The target is PTS sugar transporter subunit IIA from a Verrucomicrobiota bacterium, or possibly one domain of it.

Target sequence: MNRKAVELLRSATFISKLGAPSILDGIEKMLAAVAGNPAVLDLNSFRRAVLERQKMNPPFAPSGVAFPHARTDAVQALVVGVATLASPLPADAINIRLMFLIGIPKTATQEYLELMSFLTRNLRTPSAVEELCRITDKDQFLGALAAS

Starting binder sequence: MVFEIEDRNVRVTLTFYDDDGDGDQVMLRMWAKDDGSDDYDLLAHQNFDVEKLDEVLKAVRKFLKKVKGMKLKEIIKESVELKKEIRRIAKRR

Predicted structure:
């Protein structure tokens, strides 16, 4: 279970210290960063789905993590982007410091549930999130995330 | 320890952190889907002190009754107020 979530994250696009004036701007930059992933079949459709879901009720962890995502046929495999933010962004009385962009095809429902169970558990506290956000190397970030 | 409450299209999980160094904490996660789908979407994620569990569960039960029969998009929209309520309960004191 944890091994599978970490393996999914090893193939993720990782951005350290993403500069963004807003969460929506951060999402756009993360979408641009994953655009070259061959699993992305239709970037514009993926973008629209993520932005639509974000408008409804953005999912976030109280520890300072945002999970912009969409279930969409615009991706053919699970697409994951990870960004630590250069500066915290306020949302709903929480300072967001870490973002996971997730594109979810119909074939990856179980993988998505396993990934989210892992992330919500390992990113439970603000201090765990803050420590991770100091790490700029992807492999070190993933090692610390798995140990949280 | 994990407890799960499921009402057709809504799944609620409670994880208790009795044995970790953080003390008496509960993590609530709430998911929803449409009929005939396995595509769960995360609605809410909140940590709170175990003393708040009864009050949080009352809010959750009220929400589950309200959204019974709704489609996923409606459930997501209704969950905005539930998220605010459980966060308020969690932060009190």
């Amino acid at each position: 279970m944890n091994r599978k979530a970490v393996e999914l994250l090893r193939s993720a696009t990782f951005i350290s210290k993403l500069g963004a004036p807003s969460i929506l701007d951060g999402i756009e930059k993360m979408l641009a960063a994953v655009a070259g992933n061959p699993a992305v079949l239709d970037l514009n459709s993926f973008r629209r789905a993520v932005l639509e879901r974000q408008k409804m009720n953005p999912p976030f962890a109280p520890s300072g993590v945002a999970f912009p995502h969409a279930r969409t046929d615009a991706v053919q495999a699970l697409v994951v982007g990870v960004a630590t933010l250069a500066s915290p962004l306020p949302a709903d009385a929480i300072n967001i410091r870490l973002m996971f962009l997730i594109g979810i095809p119909k074939t990856a429902t179980q993988e998505y549930l396993e990934l989210m169970s892992f992330l919500t558990r390992n990113l439970r506290t603000p201090s765990a999130v803050e420590e991770l956000c100091r790490i700029t190397d992807k492999d070190q970030f993933l090692g610390a995330l798995a140990a949280s | 320890m994990v407890f799960e409450i499921e009402d057709r299209n809504v799944r609620v999980t409670l994880t208790f952190y009795d044995d970790d160094g953080d003390g008496d904490q509960v993590m609530l996660r709430m998911w929803a889907k449409d009929d005939g789908s396995d595509d769960y979407d995360l609605l809410a994620h909140q940590n709170f002190d175990v003393e708040k569990l009864d009050e949080v569960l009352k809010a959750v039960r009220k929400f589950l009754k309200k959204v019974k029969g709704m489609k996923l998009k409606e459930i997501i929209k209704e969950s905005v107020e539930l998220k605010k309520e459980i966060r308020r309960i969690a932060k009190r004191r």

The structures and effects described here come from computation, so they are plausible predictions that no measurement has verified.

Problem: The binder's Arg11, on strand 2, has no lasting contact with the target. What happens on mutating arginine 11 to glutamine?

Solution: This design is predicted to bind more weakly than the parent, the best design so far. Gln11 makes no lasting contact either, and the binder's His45 stops touching the target's Pro62. Any effect is probably indirect.

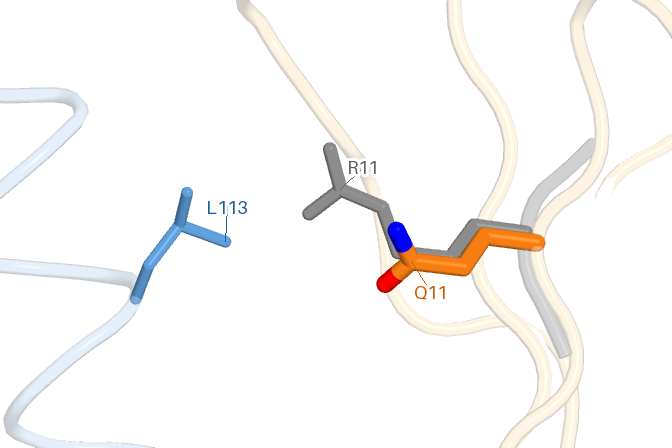
Arginine 11 to glutamine near the target's Leu113, with the old side chain gray, the new one orange and target residues blue. Dashes in these pictures mark polar contacts in a single prediction; the text counts only contacts that most of the models share.

Problem: The binder's Asp41, on strand 4, lies against the target's Arg53 and His69, forming a salt bridge with the arginine and a hydrogen bond with the histidine. Does changing aspartate 41 to glutamate matter?

Solution: Predicted affinity falls sharply, and the model finds no reliable binding arrangement. Glutamate keeps the charge, so its extra carbon may push the carboxylate out of position.

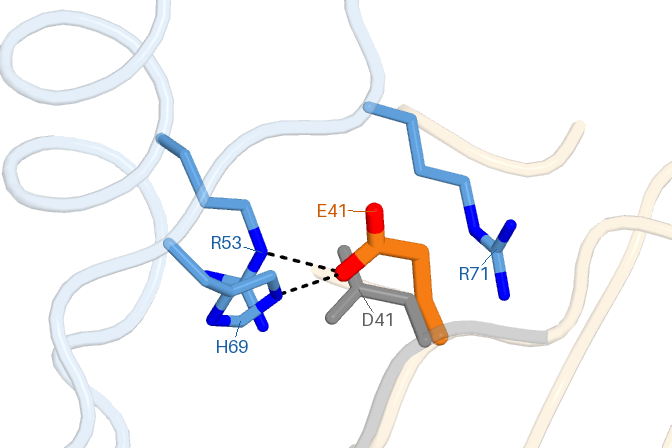
Aspartate 41 to glutamate, with the target's Arg53, His69 and Arg71.

Problem: On the binder's helix 2, Ser79 hydrogen-bonds to the target's Asn57. How does serine 79 to lysine fare?

Solution: It brings a large predicted loss and leaves the binder's placement uncertain. Lysine is probably too long to reproduce serine's close hydrogen bond.

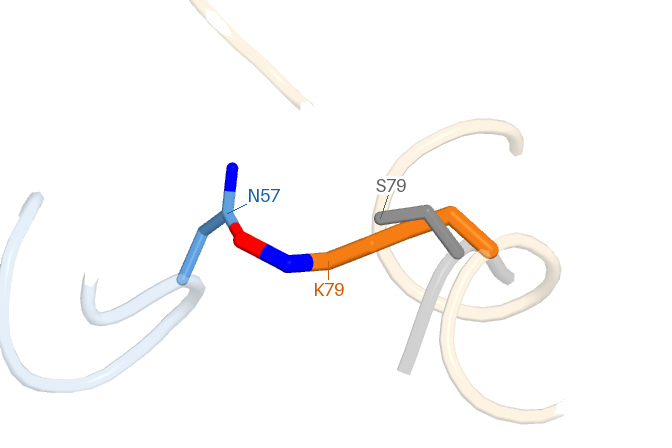
Serine 79 to lysine, beside the target's Asn57.

Problem: The binder's Asp41 pairs with the target's Arg53 and His69. What does aspartate 41 to tyrosine do?

Solution: The design is predicted to bind far more weakly, with no dependable model of the complex. Tyrosine can hydrogen-bond, but it is bulky and lacks the charge for a salt bridge.

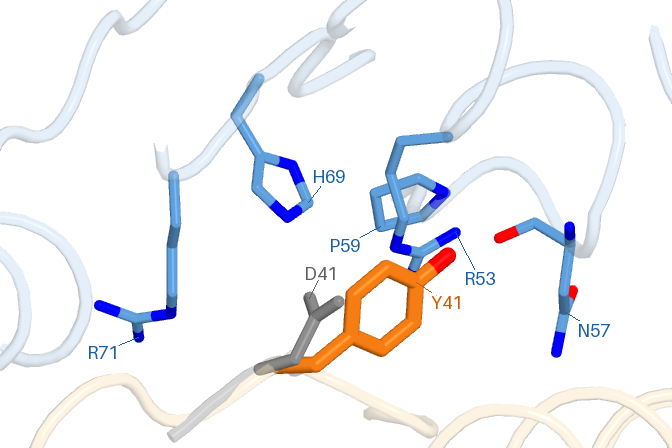
Aspartate 41 to tyrosine, overlaid on the parent's pose, with target residues including Arg53, His69 and Arg71.

Problem: The binder's Leu43, on strand 4, only grazes the target's Asn57. What comes of leucine 43 to isoleucine?

Solution: Predicted affinity rises, and this design becomes the parent. Ile43 is just as peripheral, and the binder's Arg87 loses contact with the target's Ile94, so the contacts do not explain the gain. Isoleucine's branched side chain favors strands and may steady this one.

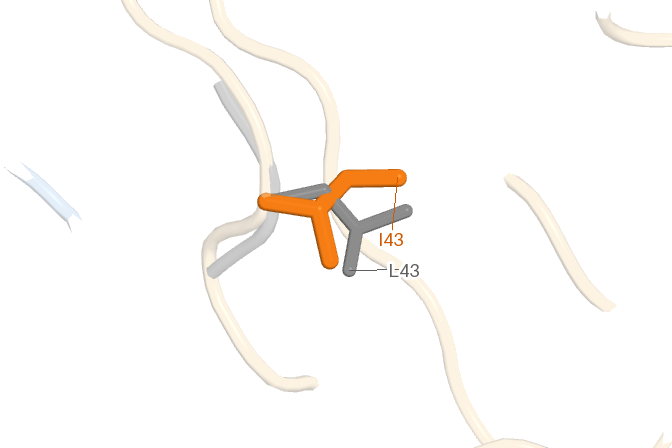
Leucine 43 to isoleucine, with no target residue near enough to draw.

Problem: In this parent, Asp41 retains its bonds to the target's Arg53 and His69. What is the effect of aspartate 41 to serine?

Solution: The predicted loss is large, and no convincing complex emerges. Serine is small and polar but neutral, which suggests that avoiding bulk is not enough here.

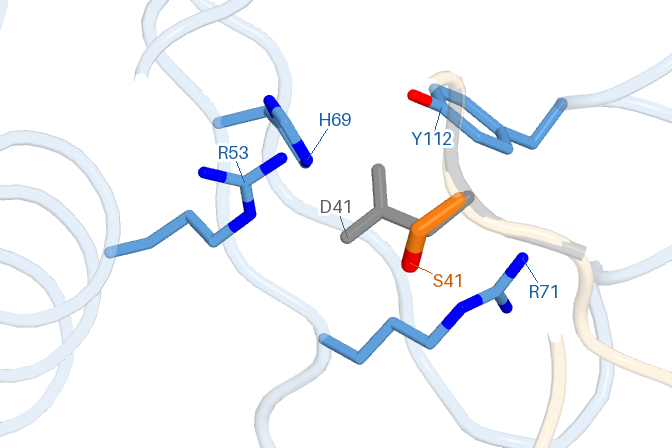
Aspartate 41 to serine, overlaid on the parent's pose, with the target's Arg53, His69, Arg71 and Tyr112.

Problem: The binder's Lys77, on helix 2, rests against the target's Met56. How does the design respond to lysine 77 to leucine?

Solution: Predicted affinity drops steeply, and the model cannot place the binder with confidence. Leucine would normally suit a methionine neighbor, so that contact alone offers no explanation.

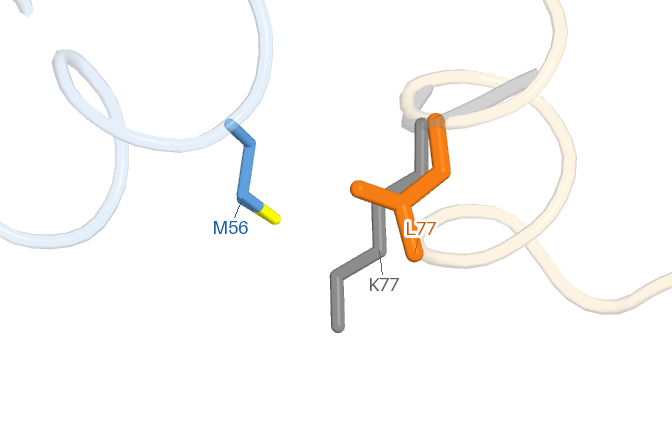
Lysine 77 to leucine, overlaid on the parent's pose, beside the target's Met56.

Problem: The binder's Asp41 bonds to the target's Arg53 and His69. What follows from aspartate 41 to phenylalanine?

Solution: Binding is predicted to be much weaker, with no trustworthy arrangement. A ring can stack against arginine or histidine, but it apparently cannot replace the carboxylate's polar bonds.

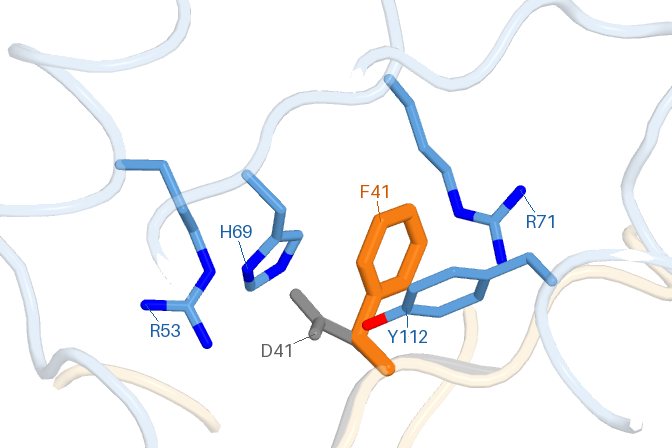
Aspartate 41 to phenylalanine, overlaid on the parent's pose, with the target's Arg53, His69, Arg71 and Tyr112.

Problem: The binder's Val80, on helix 2, sits against the target's Asn57. Where does valine 80 to lysine lead?

Solution: To a predicted loss. Lys80 still touches the target's Asn57, but contacts shift elsewhere. Among the changes, the binder's Lys73 gains a salt bridge to the target's Glu52, while the binder's His45 and Asn47 lose their contacts with the target's Pro62 and Arg124 backbone, respectively. The longer, charged side chain may alter how the binder sits.

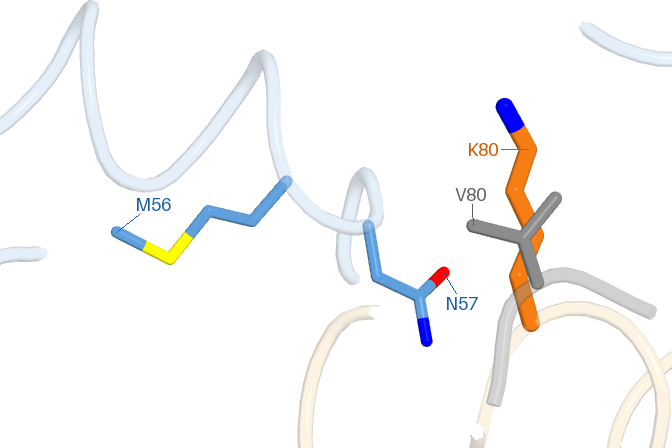
Valine 80 to lysine, with the target's Met56 and Asn57.

Problem: The binder's Lys77 leans on the target's Met56. What about lysine 77 to isoleucine?

Solution: Predicted affinity falls a long way, and the binding arrangement is unresolved. With leucine behaving likewise, this position may need lysine's reach or charge more than a hydrophobic surface.

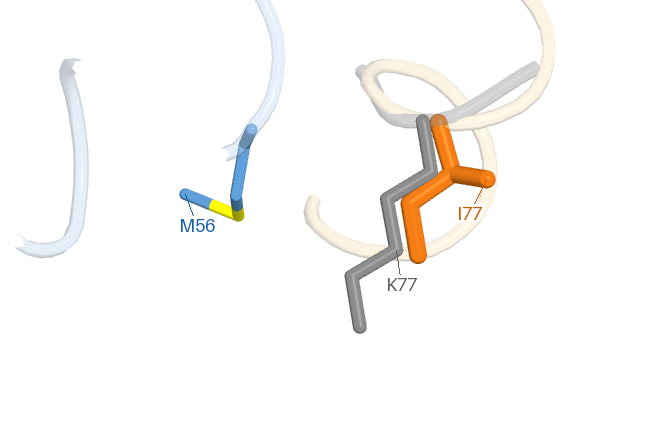
Lysine 77 to isoleucine, overlaid on the parent's pose, beside the target's Met56.

Problem: The binder's Lys83, on helix 2, touches the target's Asn57, hydrogen-bonds to it and to the Pro58 backbone, and forms a salt bridge with the target's Asp92. How does lysine 83 to isoleucine compare?

Solution: It gives a large predicted loss and no credible complex. Isoleucine has no amino group, so the likely cost is the loss of these polar bonds.

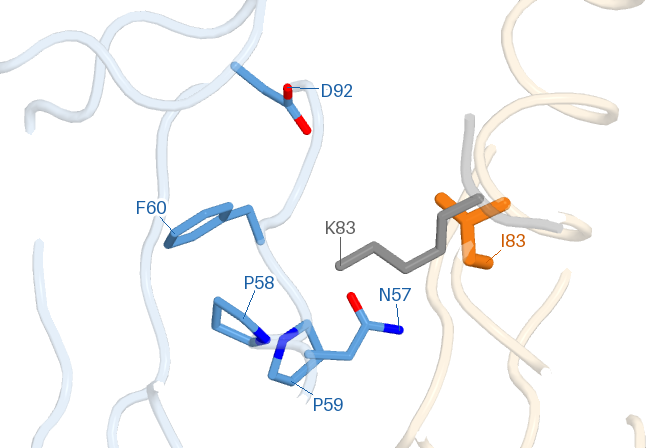
Lysine 83 to isoleucine, with target residues including Asn57, Pro58 and Asp92.

Problem: The binder's Tyr40, in a loop, makes a backbone hydrogen bond to the target's Arg71. What does tyrosine 40 to aspartate change?

Solution: The design is predicted to bind far more weakly, and its position is uncertain. Aspartate could make the same backbone bond, so the cause may be the missing ring or repulsion from the binder's neighboring Asp39 and Asp41.

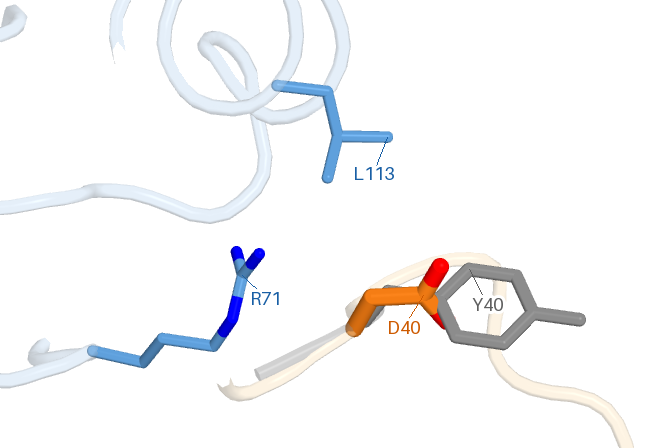
Tyrosine 40 to aspartate, with the target's Arg71 and Leu113.

Problem: The binder's Gln46, on strand 4, just brushes the target's Pro62. What results from glutamine 46 to glutamate?

Solution: There is a predicted gain, and the mutation joins Ile43 in the new parent. Glu46 remains marginal, but the binder's Arg29 gains a hydrogen bond to the target's Ser117 backbone, and its Asp41 gains one to the target's Tyr112. The binder's Asn47 now touches the target's Pro62, while its Lys83 stops packing against the target's Asn57. The benefit seems indirect, perhaps from a small adjustment in fit.

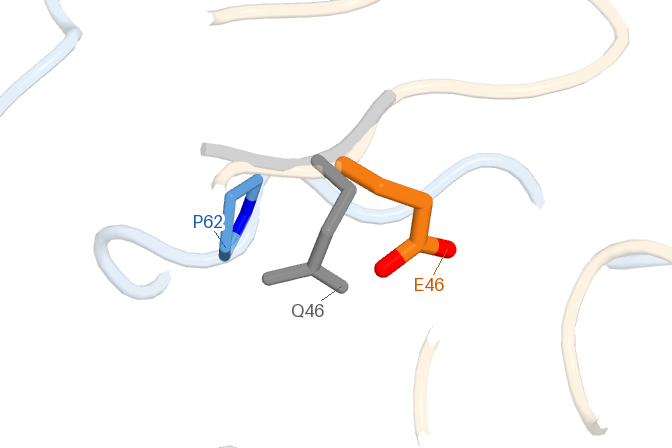
Glutamine 46 to glutamate, beside the target's Pro62.

Problem: The binder's Asp41 now bonds to the target's Tyr112 as well as Arg53 and His69. How does aspartate 41 to phenylalanine fare in this parent?

Solution: Predicted affinity again falls sharply, without a reliable complex. Every replacement tried here points to a need for both aspartate's charge and its short length.

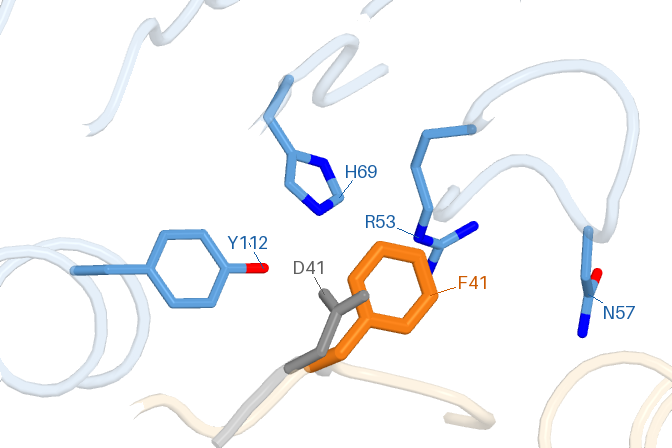
Aspartate 41 to phenylalanine, overlaid on the parent's pose, with the target's Arg53, Asn57, His69 and Tyr112.

Problem: The binder's Tyr17, on strand 2, lies against the target's Arg124. What happens with tyrosine 17 to methionine?

Solution: The design is predicted to bind more weakly. Met17 still meets the target's Arg124, but the binder's Met27 no longer does. A flat aromatic ring probably supports the arginine better than a flexible chain.

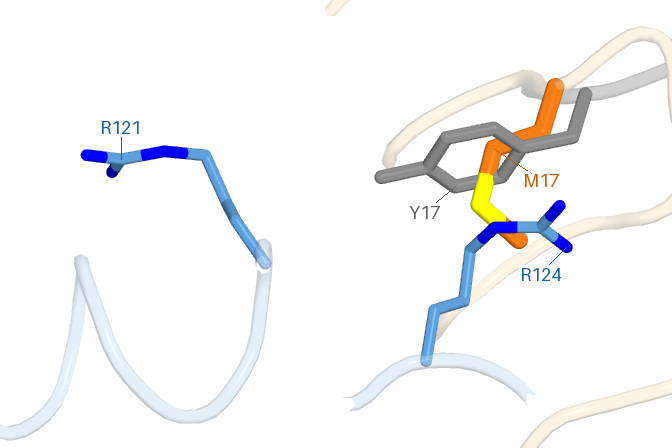
Tyrosine 17 to methionine, with the target's Arg121 and Arg124.

Problem: The binder's Val80 still contacts the target's Asn57. What does valine 80 to lysine do now that Glu46 is present?

Solution: Predicted affinity falls here too. Lys80 keeps the contact, but the binder's Arg29 loses its hydrogen bond to the target's Ser117 backbone. Compact valine seems the better fit in both parents.

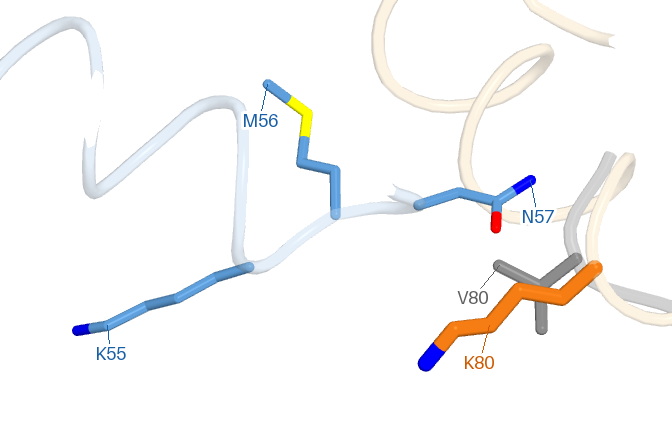
Valine 80 to lysine, with the target's Lys55, Met56 and Asn57.

Problem: The binder's His45, on strand 4, nestles against the target's Ala61, Pro62 and Thr120. What is the effect of histidine 45 to isoleucine?

Solution: The design is predicted to bind more tightly, and the mutation is kept. Ile45 holds those contacts and also reaches the target's Phe67, in a largely nonpolar patch that probably prefers isoleucine to a polar ring. Elsewhere, the binder's Met27 shifts from the target's Arg124 to Thr120, and the binder's Asp19 loses a salt bridge with that arginine. The binder's Lys83 trades its bond to the target's Pro58 backbone for packing against Asp92.

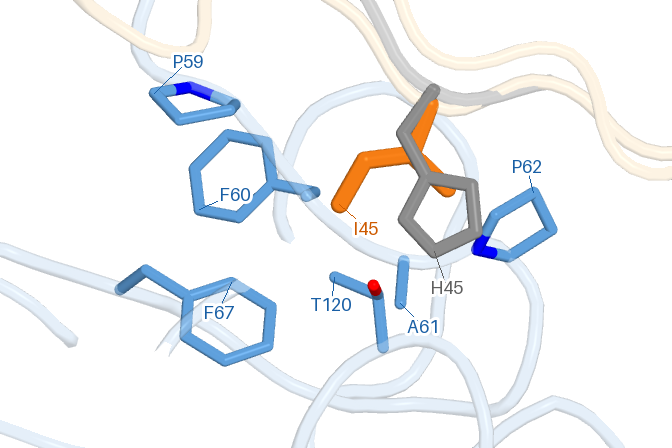
Histidine 45 to isoleucine, with target residues including Ala61, Pro62, Phe67 and Thr120.

The best design overall combines leucine 43 to isoleucine, histidine 45 to isoleucine and glutamine 46 to glutamate, all on strand 4. It is predicted to bind far more tightly than the starting binder, with a confidently modelled interface.

Final binder sequence: MVFEIEDRNVRVTLTFYDDDGDGDQVMLRMWAKDDGSDDYDLIAIENFDVEKLDEVLKAVRKFLKKVKGMKLKEIIKESVELKKEIRRIAKRR

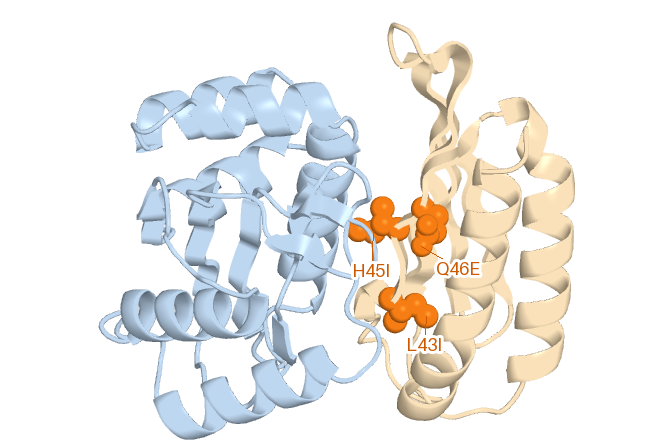
The final complex, with the target pale blue, the binder pale orange and the mutated side chains as orange spheres.

Against this target, the predictions favor aspartate at binder position 41, facing the target's Arg53, His69 and Tyr112. They favor a branched hydrophobic residue at binder position 45, against the target's Ala61, Pro62, Phe67 and Thr120, and an aromatic ring at 17, against the target's Arg124. Binder positions 40, 43 and 46 do best with tyrosine, isoleucine and glutamate, respectively, for less direct reasons. The binder's Arg29, Trp31 and Asp39 also hold modelled contacts, though none was varied.

Along the binder's helix 2, the predictions favor compact residues at 79 and 80, where serine and valine meet the target's Asn57. They also favor lysines at 77 and 83, the latter bonding to the target's Asn57 and Asp92. They argue against swapping those lysines for branched hydrophobic residues, placing lysine at 79 or 80, adding an aspartate at 40, or changing the length or charge of the binder's Asp41.